Computed substitutions in a 90-residue binder against an anti-sigma-factor antagonist from Acidothermus

W76 was the most distinctive residue of the target site, a broad aromatic side chain on a helix lined with smaller neighbors, among them A68, V71, A72 and S75. The target, an anti-sigma-factor antagonist from Acidothermus, also offered charge at R38, E64 and R65, and a largely greasy stretch from F100 to L105. All structures and outcomes below were computed; none was measured in a laboratory.

The target sequence, possibly one domain of the full protein, was: MTTMTADSLGSVSTTVLADGIVVRLGGSLDAASLPELRAALLTERPEGRDDVLVDASRVTEVHERALAILVAAVSWAEQTGGRLQFAAMSPALAETARYFAVHDLLPLLPGPGGRAERAALTVAGDGC

In the starting design, strands 2 to 4 of the binder and the loop before strand 4 supplied most of the contacts. It was the first parent, and its sequence was: NEGEVEIINLRVSKENLEEVIKIVREKLKKYKGSEKVVKKIAKILEKLLSKGYTPVLQIAKRPYKANVFLMIYDEKGNAIDADIIAKLRR

The two are predicted to dock like this:
């Protein structure tokens, strides 16, 4: 019997940094996640910050409308003069993007330990 | 791995709607049920334009399947929603 705990539930969290924002996605991104995804990635980004880093390493499932929102968020960041990039993608997200032929539209930061990923880890409280 | 991917992006306005529909019809014609899908897309686009939105279509094609993404922008240029509005196979 599989429990329906935090690992199966979709999550969206946002951390505001001096240079942009980090959005962390986890679990199953389904219809229940859509309002939070729109708020974090589309119209309601805080303070007009234009650099968005997405950590999707813990995403276990991506429904097609959630994928569509991710693709639109990349396009919209570019239109506002900003940039949205992924620090990491889970296999589930990567496979879904490939299935829908949009994998090349989701920009991934080069190499592990890039600057944006280090900034996200610094927010996790490694001290000053 | 499943053949080459072609991405077609179409920003839609009242002025180019007829041209966009012709392009969509041409790009989707080899997939099953494409006529019905083109009519559905045209209705969606007409409705969005009438409400003052700017639709953007993104067609992701492989030799044997195609997916049509819709992105919706408001009058201020903000992205407000997105969806996959058609999935076709050859």

The first candidate carried A to L at position 79, in the loop before strand 4. The binder's A79 packed on the target's W76 and shared a backbone-to-backbone hydrogen bond with T43. Once the substitution was made, the interaction with the target was predicted to be severely undermined, and the parent stayed. L79 reached L42, A72 and W76, but the backbone hydrogen bond from the binder's A82 to R65 disappeared. The larger side chain may have disturbed its surroundings.

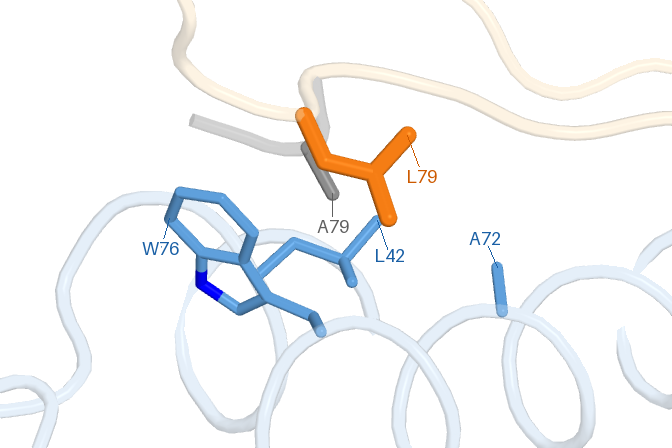
Close-up of A to L at position 79, with the old side chain in gray, the new one in orange and the target's L42, A72 and W76 in blue. Throughout, dashed lines are the polar contacts of just the one model drawn; only those that persist from model to model count as bonds in the text.

The next candidate had F to E at position 69, in strand 3, where F69 packed on the target's A68 and V102. The predicted outcome was a strongly destabilized complex, so the parent was kept. The model did not settle on a reliable placement for E69. A likely reason is that a charged side chain suits these nonpolar neighbors poorly.

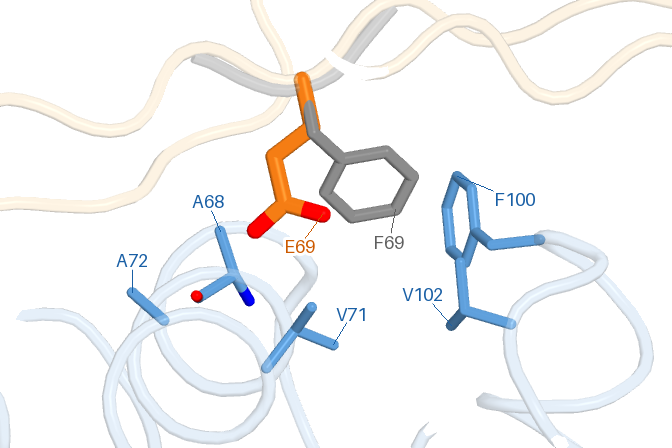
Close-up of F to E at position 69, laid onto the parent's pose, with the target's A68, V71, A72, F100 and V102.

Two substitutions followed together: Q to S at position 58, in strand 2, and N to Q at position 78, in the loop. Q58 had packed on the target's L105 and N78 on W76. The predicted outcome was a large loss of affinity, and the parent remained. Neither new residue was placed with any certainty. The shorter S58 may have given up reach toward L105, but the pair cannot be separated.

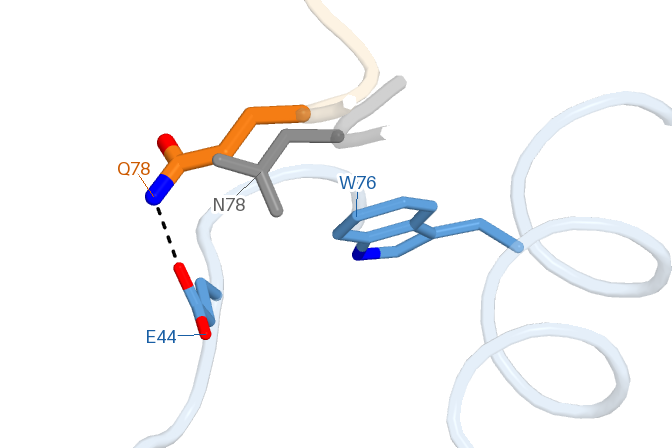
Close-up of N to Q at position 78, with the target's E44 and W76.

Another paired candidate combined Y to H at position 73, in strand 3, with A to V at position 82, in strand 4. Y73 packed on W76 and Q79; A82 packed on A68 and I69, and its backbone hydrogen-bonded to R65. The variant's grip on the target was predicted to loosen greatly, leaving the parent in place. No dependable contacts could be read for H73 or V82. The extra bulk of valine may have been unwelcome, though the fault could lie with either change.

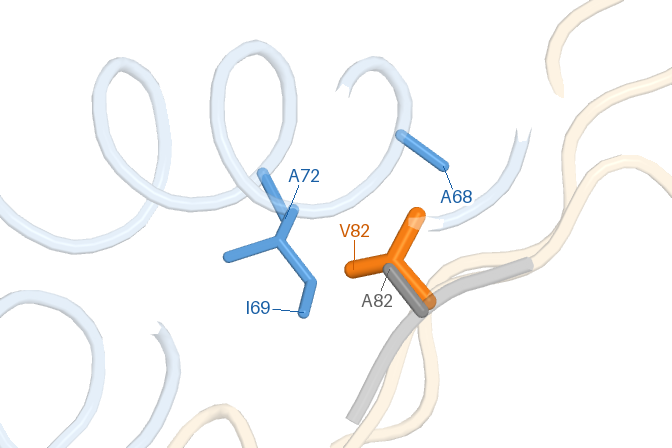
Close-up of A to V at position 82, with the target's A68, I69 and A72.

Position 79 was then changed from A to W, again replacing the small residue that packed on W76 and paired with T43 through the backbone. Binding to the target was predicted to be badly impaired, and the parent stood. W79 had no trustworthy position in the model. As with leucine, size is the probable difficulty.

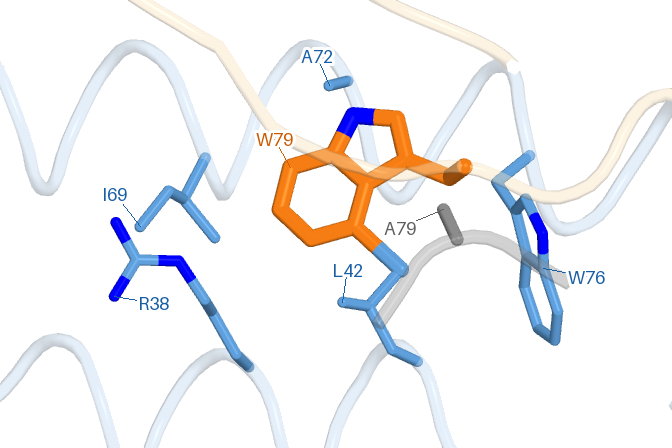
Close-up of A to W at position 79, with the target's R38, L42, I69, A72 and W76.

The following candidate had D to V at position 81, in strand 4. D81 packed on R38 and formed salt bridges with both R38 and R65. Once it was replaced, the interaction was predicted to be severely undermined; the parent did not change. V81 was not reliably placed. The uncharged side chain could not answer the two arginines, which probably accounts for much of the loss.

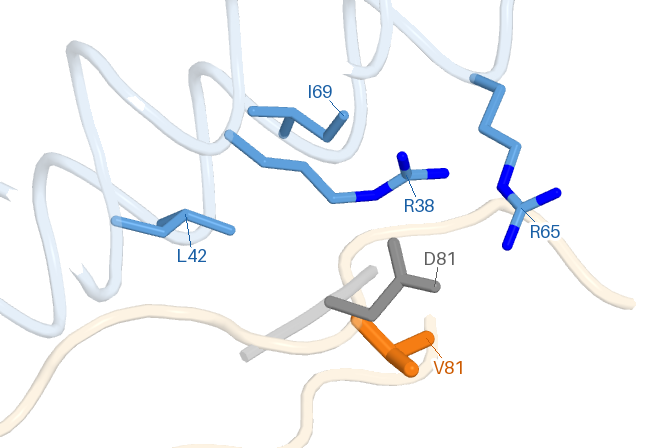
Close-up of D to V at position 81, laid onto the parent's pose, with the target's R38, L42, R65 and I69.

A to G at position 79 was next combined with I to L at position 84, in strand 4. A79 had its contacts with W76 and T43, while I84 packed on E64 and F100. The predicted outcome was a strongly destabilized complex, and the parent was retained. G79 formed a backbone-to-backbone hydrogen bond with L42 instead of T43, L84 kept both of I84's contacts, and the binder's N78 no longer packed on W76. Weaker coverage of W76 may have contributed, but these contacts do not fully explain so large a drop.

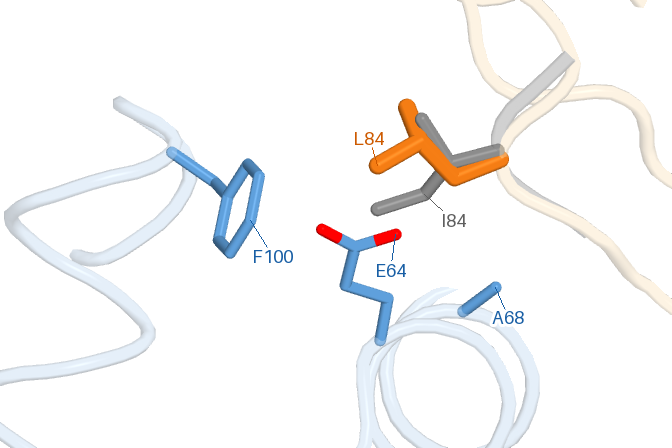
Close-up of I to L at position 84, with the target's E64, A68 and F100.

Position 84 was then changed alone, from I to E, at the residue packing on E64 and F100. A large loss of affinity was predicted, so the parent persisted. The pose of E84 was too uncertain to interpret. Placing a negative charge near the target's negative E64 would be expected to cause repulsion.

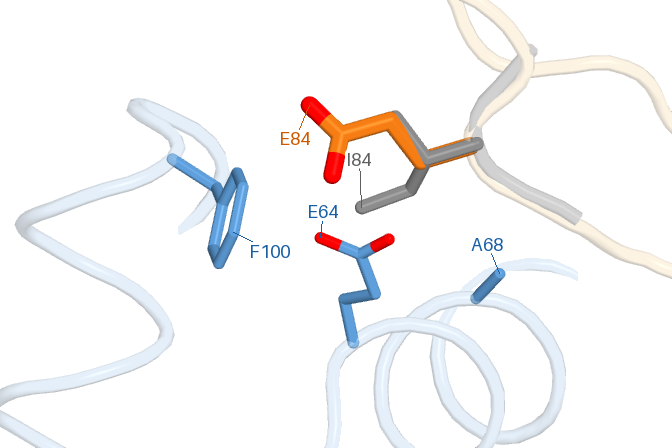
Close-up of I to E at position 84, laid onto the parent's pose, with the target's E64, A68 and F100.

Further along strand 4, K became A at position 87, where K87 had formed a salt bridge with E64. The variant's grip on the target was predicted to loosen greatly, and the parent was unchanged. No firm contact could be assigned to A87. Alanine has no charge with which to replace the salt bridge, the likely cause.

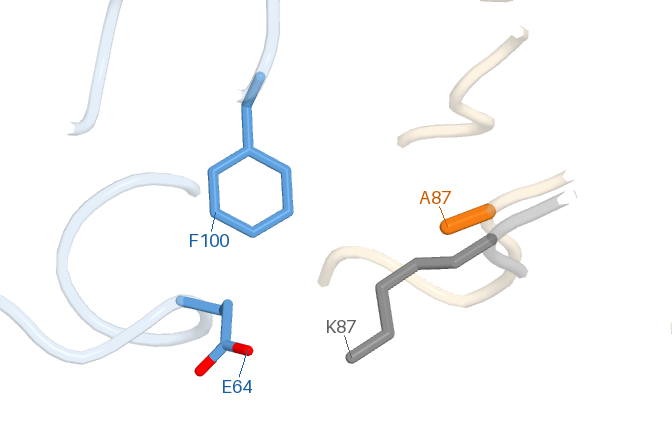
Close-up of K to A at position 87, with the target's E64 and F100.

The next candidate had Y to K at position 73, the strand 3 residue that packed on W76 and Q79. Binding to the target was predicted to be improved, and this candidate became the parent. K73 hydrogen-bonded to Q79, while A79 lost its backbone hydrogen bond with T43. The new polar contact may have helped, although the contacts alone do not show why it outweighed the losses.

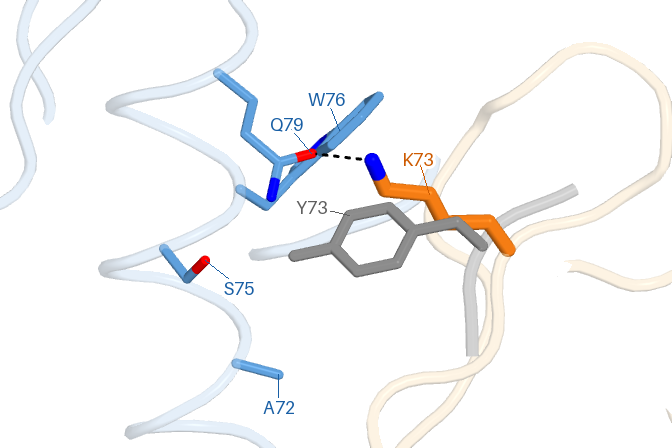
Close-up of Y to K at position 73, with the target's A72, S75, W76 and Q79.

With K73 in place, A to F at position 79 was joined to A to E at position 82. In this parent, A79 packed on W76 and A82 on A68 and I69. Once both were made, the interaction was predicted to be severely undermined, and the K73 parent stayed. Neither F79 nor E82 was confidently positioned. Bulk at 79 and charge beside nonpolar residues at 82 are both plausible problems, and the pair does not distinguish them.

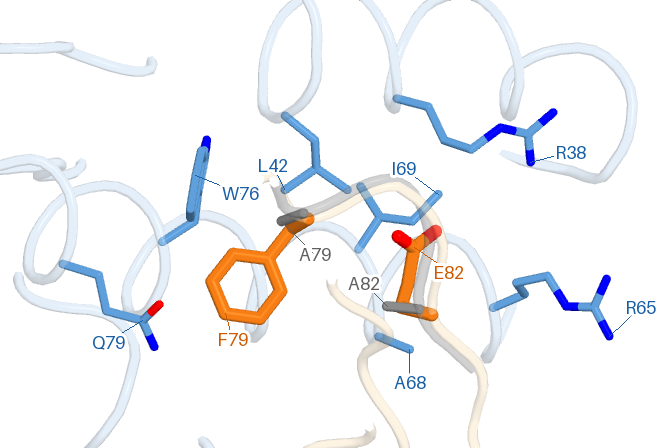
Close-up of A to F at position 79 and A to E at position 82, laid onto the parent's pose, with the target's R38, L42, R65, A68, I69, W76 and Q79.

M to F at position 71, in strand 3, was paired with I to V at position 84. M71 packed on A72, and I84 on E64 and F100. The predicted outcome was a more stable complex, and the pair was carried forward as the new parent. F71 packed on V71 and A72, V84 kept only E64, and K73 gained packing on W76. The wider nonpolar contact of F71 may have helped, but the benefit cannot be assigned to either substitution.

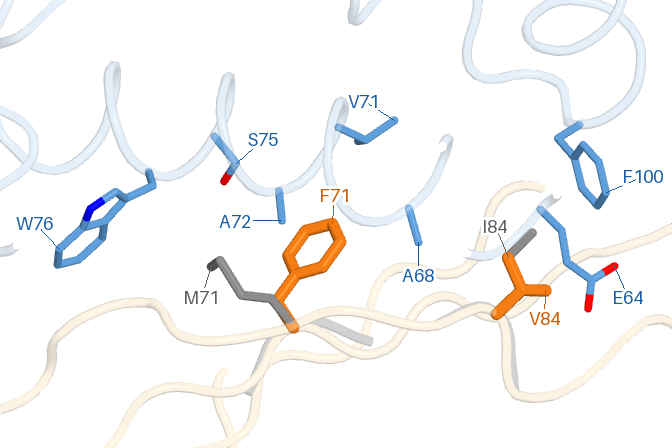
Close-up of M to F at position 71 and I to V at position 84, with the target's E64, A68, V71, A72, S75, W76 and F100.

Position 58 returned as a single substitution, Q to L. In this parent, Q58 made only marginal contact with V71, V102 and L105. The predicted outcome was a gain of affinity, and L58 entered the parent. It packed on L105, a match of nonpolar side chains that probably favored the change. The binder's R62 also no longer sat close to the like-charged R98, though K73 lost its packing on W76.

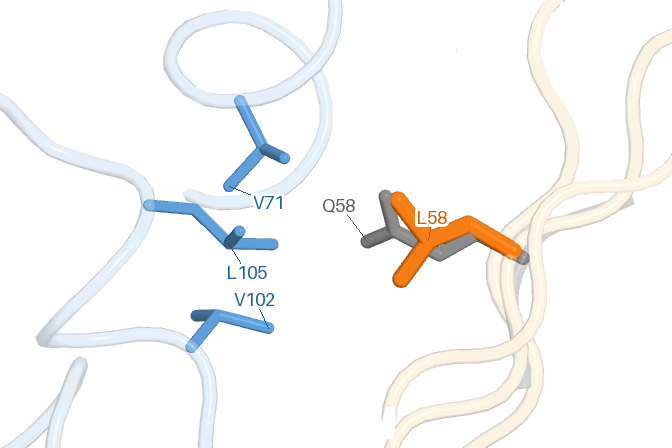
Close-up of Q to L at position 58, with the target's V71, V102 and L105.

R to L at position 11, in strand 1, was then combined with D to W at position 81. R11 had only slight contact with Q79, whereas D81 packed on R38 and bridged R38 and R65. The variant's grip was predicted to loosen greatly, and the parent was kept. W81 still packed on R38 but had no salt bridges, L11 found no lasting contact, and the binder's I80 lost its packing on T43. The missing negative charge is a likely contributor, although two residues had changed.

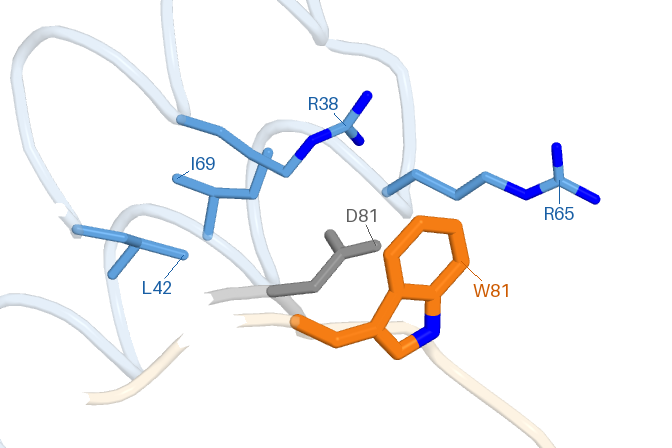
Close-up of D to W at position 81, with the target's R38, L42, R65 and I69.

The next pair was R to I at position 62, in strand 2, and A to W at position 82. R62's side chain hydrogen-bonded to the backbone of R98 and packed on A101; A82 packed on A68 and I69, with its backbone bonded to R65. Binding was predicted to be severely impaired, so the parent remained. Neither new residue could be placed reliably. Isoleucine cannot make the side-chain hydrogen bond, and tryptophan is far larger than alanine; either could be responsible.

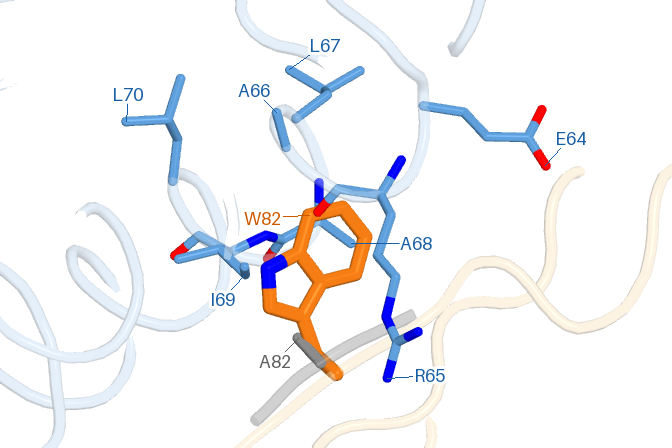
Close-up of A to W at position 82, laid onto the parent's pose, with the target's E64, R65, A66, L67, A68, I69 and L70.

In strand 1, N was changed to K at position 9, where N9 had no lasting contact with the target. Once this was made, the interaction was predicted to be preserved, about as in the parent, which was retained. K9 hydrogen-bonded to S75, but this added contact brought no clear predicted benefit.

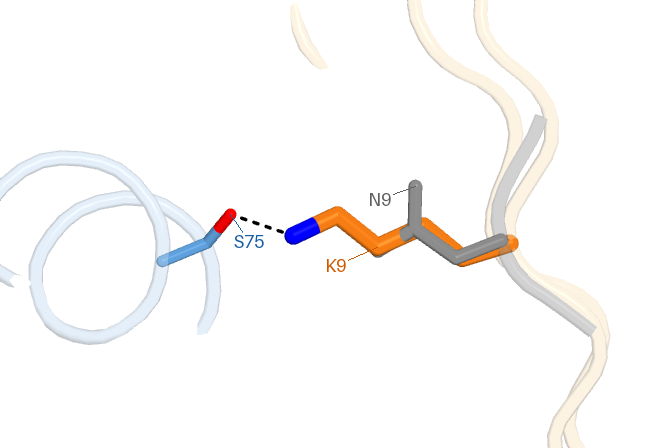
Close-up of N to K at position 9, with the target's S75.

V to T at position 5, in a loop, altered a residue that packed on A101. The complex was predicted to be left essentially unchanged, and the parent again stayed. T5 still packed on A101, which fits the small effect, and K73 regained packing on W76.

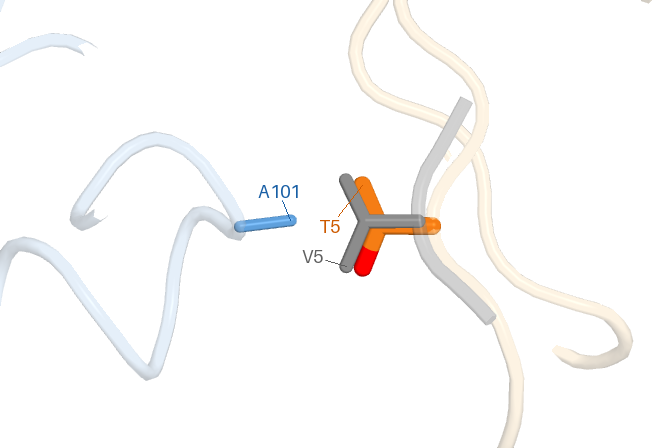
Close-up of V to T at position 5, with the target's A101.

The last candidate had A to M at position 60, in strand 2, where A60 packed on A101. A large loss of affinity was predicted, and the parent was not replaced. M60 had no dependable placement. The longer side chain may have been too large for the space beside A101.

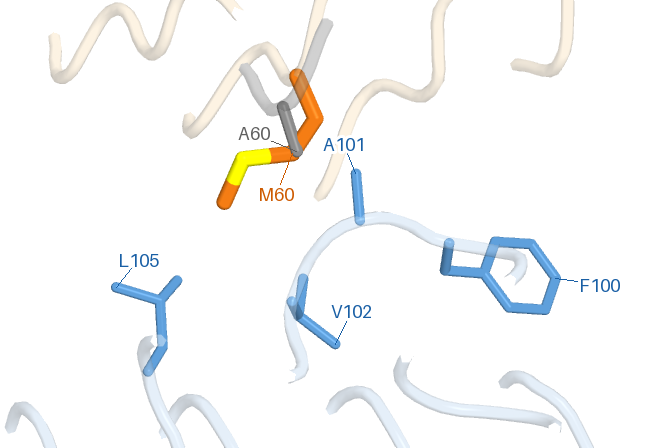
Close-up of A to M at position 60, with the target's F100, A101, V102 and L105.

The overall best design was therefore the parent carrying L58, F71, K73 and V84, predicted to bind far better than the start. Its sequence was: NEGEVEIINLRVSKENLEEVIKIVREKLKKYKGSEKVVKKIAKILEKLLSKGYTPVLLIAKRPYKANVFLFIKDEKGNAIDADVIAKLRR

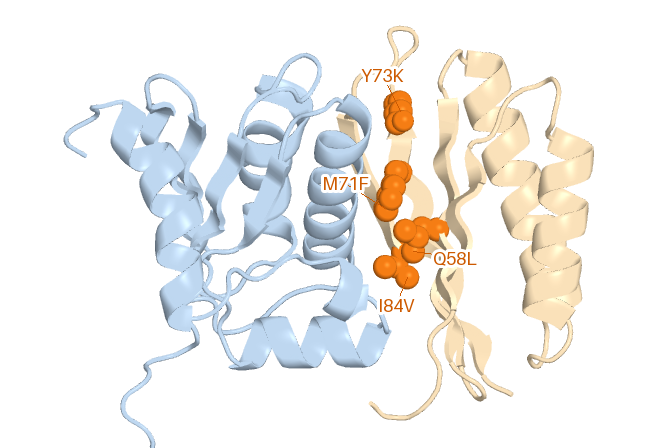
The whole final complex, with the target in pale blue, the binder in pale orange and the side chains that differ from the start as orange spheres.

Taken together, the predictions favored a binder that matched the target's charges. An acidic residue at 81 faced R38 and R65, and a lysine at 87 faced E64; removing either charge was costly in the model. D83 also bridged R65 but was never varied. Nonpolar side chains suited position 58, against L105, and position 69, against A68 and V102. F71 and V84 were favored only as a pair, while glutamate at 84 was strongly disfavored.

Small residues were favored at 60 and 79. Leucine and tryptophan each failed alone at 79, and glycine fared no better in a pair, so alanine appeared to suit that position best. Alanine at 82 also looked preferable, but every replacement there came with a second change. Lysine was favored at 73, where it could reach Q79. The side chains of R62, K65 and N67 hydrogen-bonded to the backbone of R98, Y99 and F100 and seem worth keeping, though R62 was tested only in a pair and the other two not at all. Positions 5 and 9 tolerated the single changes tried. The main things to avoid were lost charge opposite the arginines or E64, acidic residues on the nonpolar surface, and bulk where alanine fitted closely.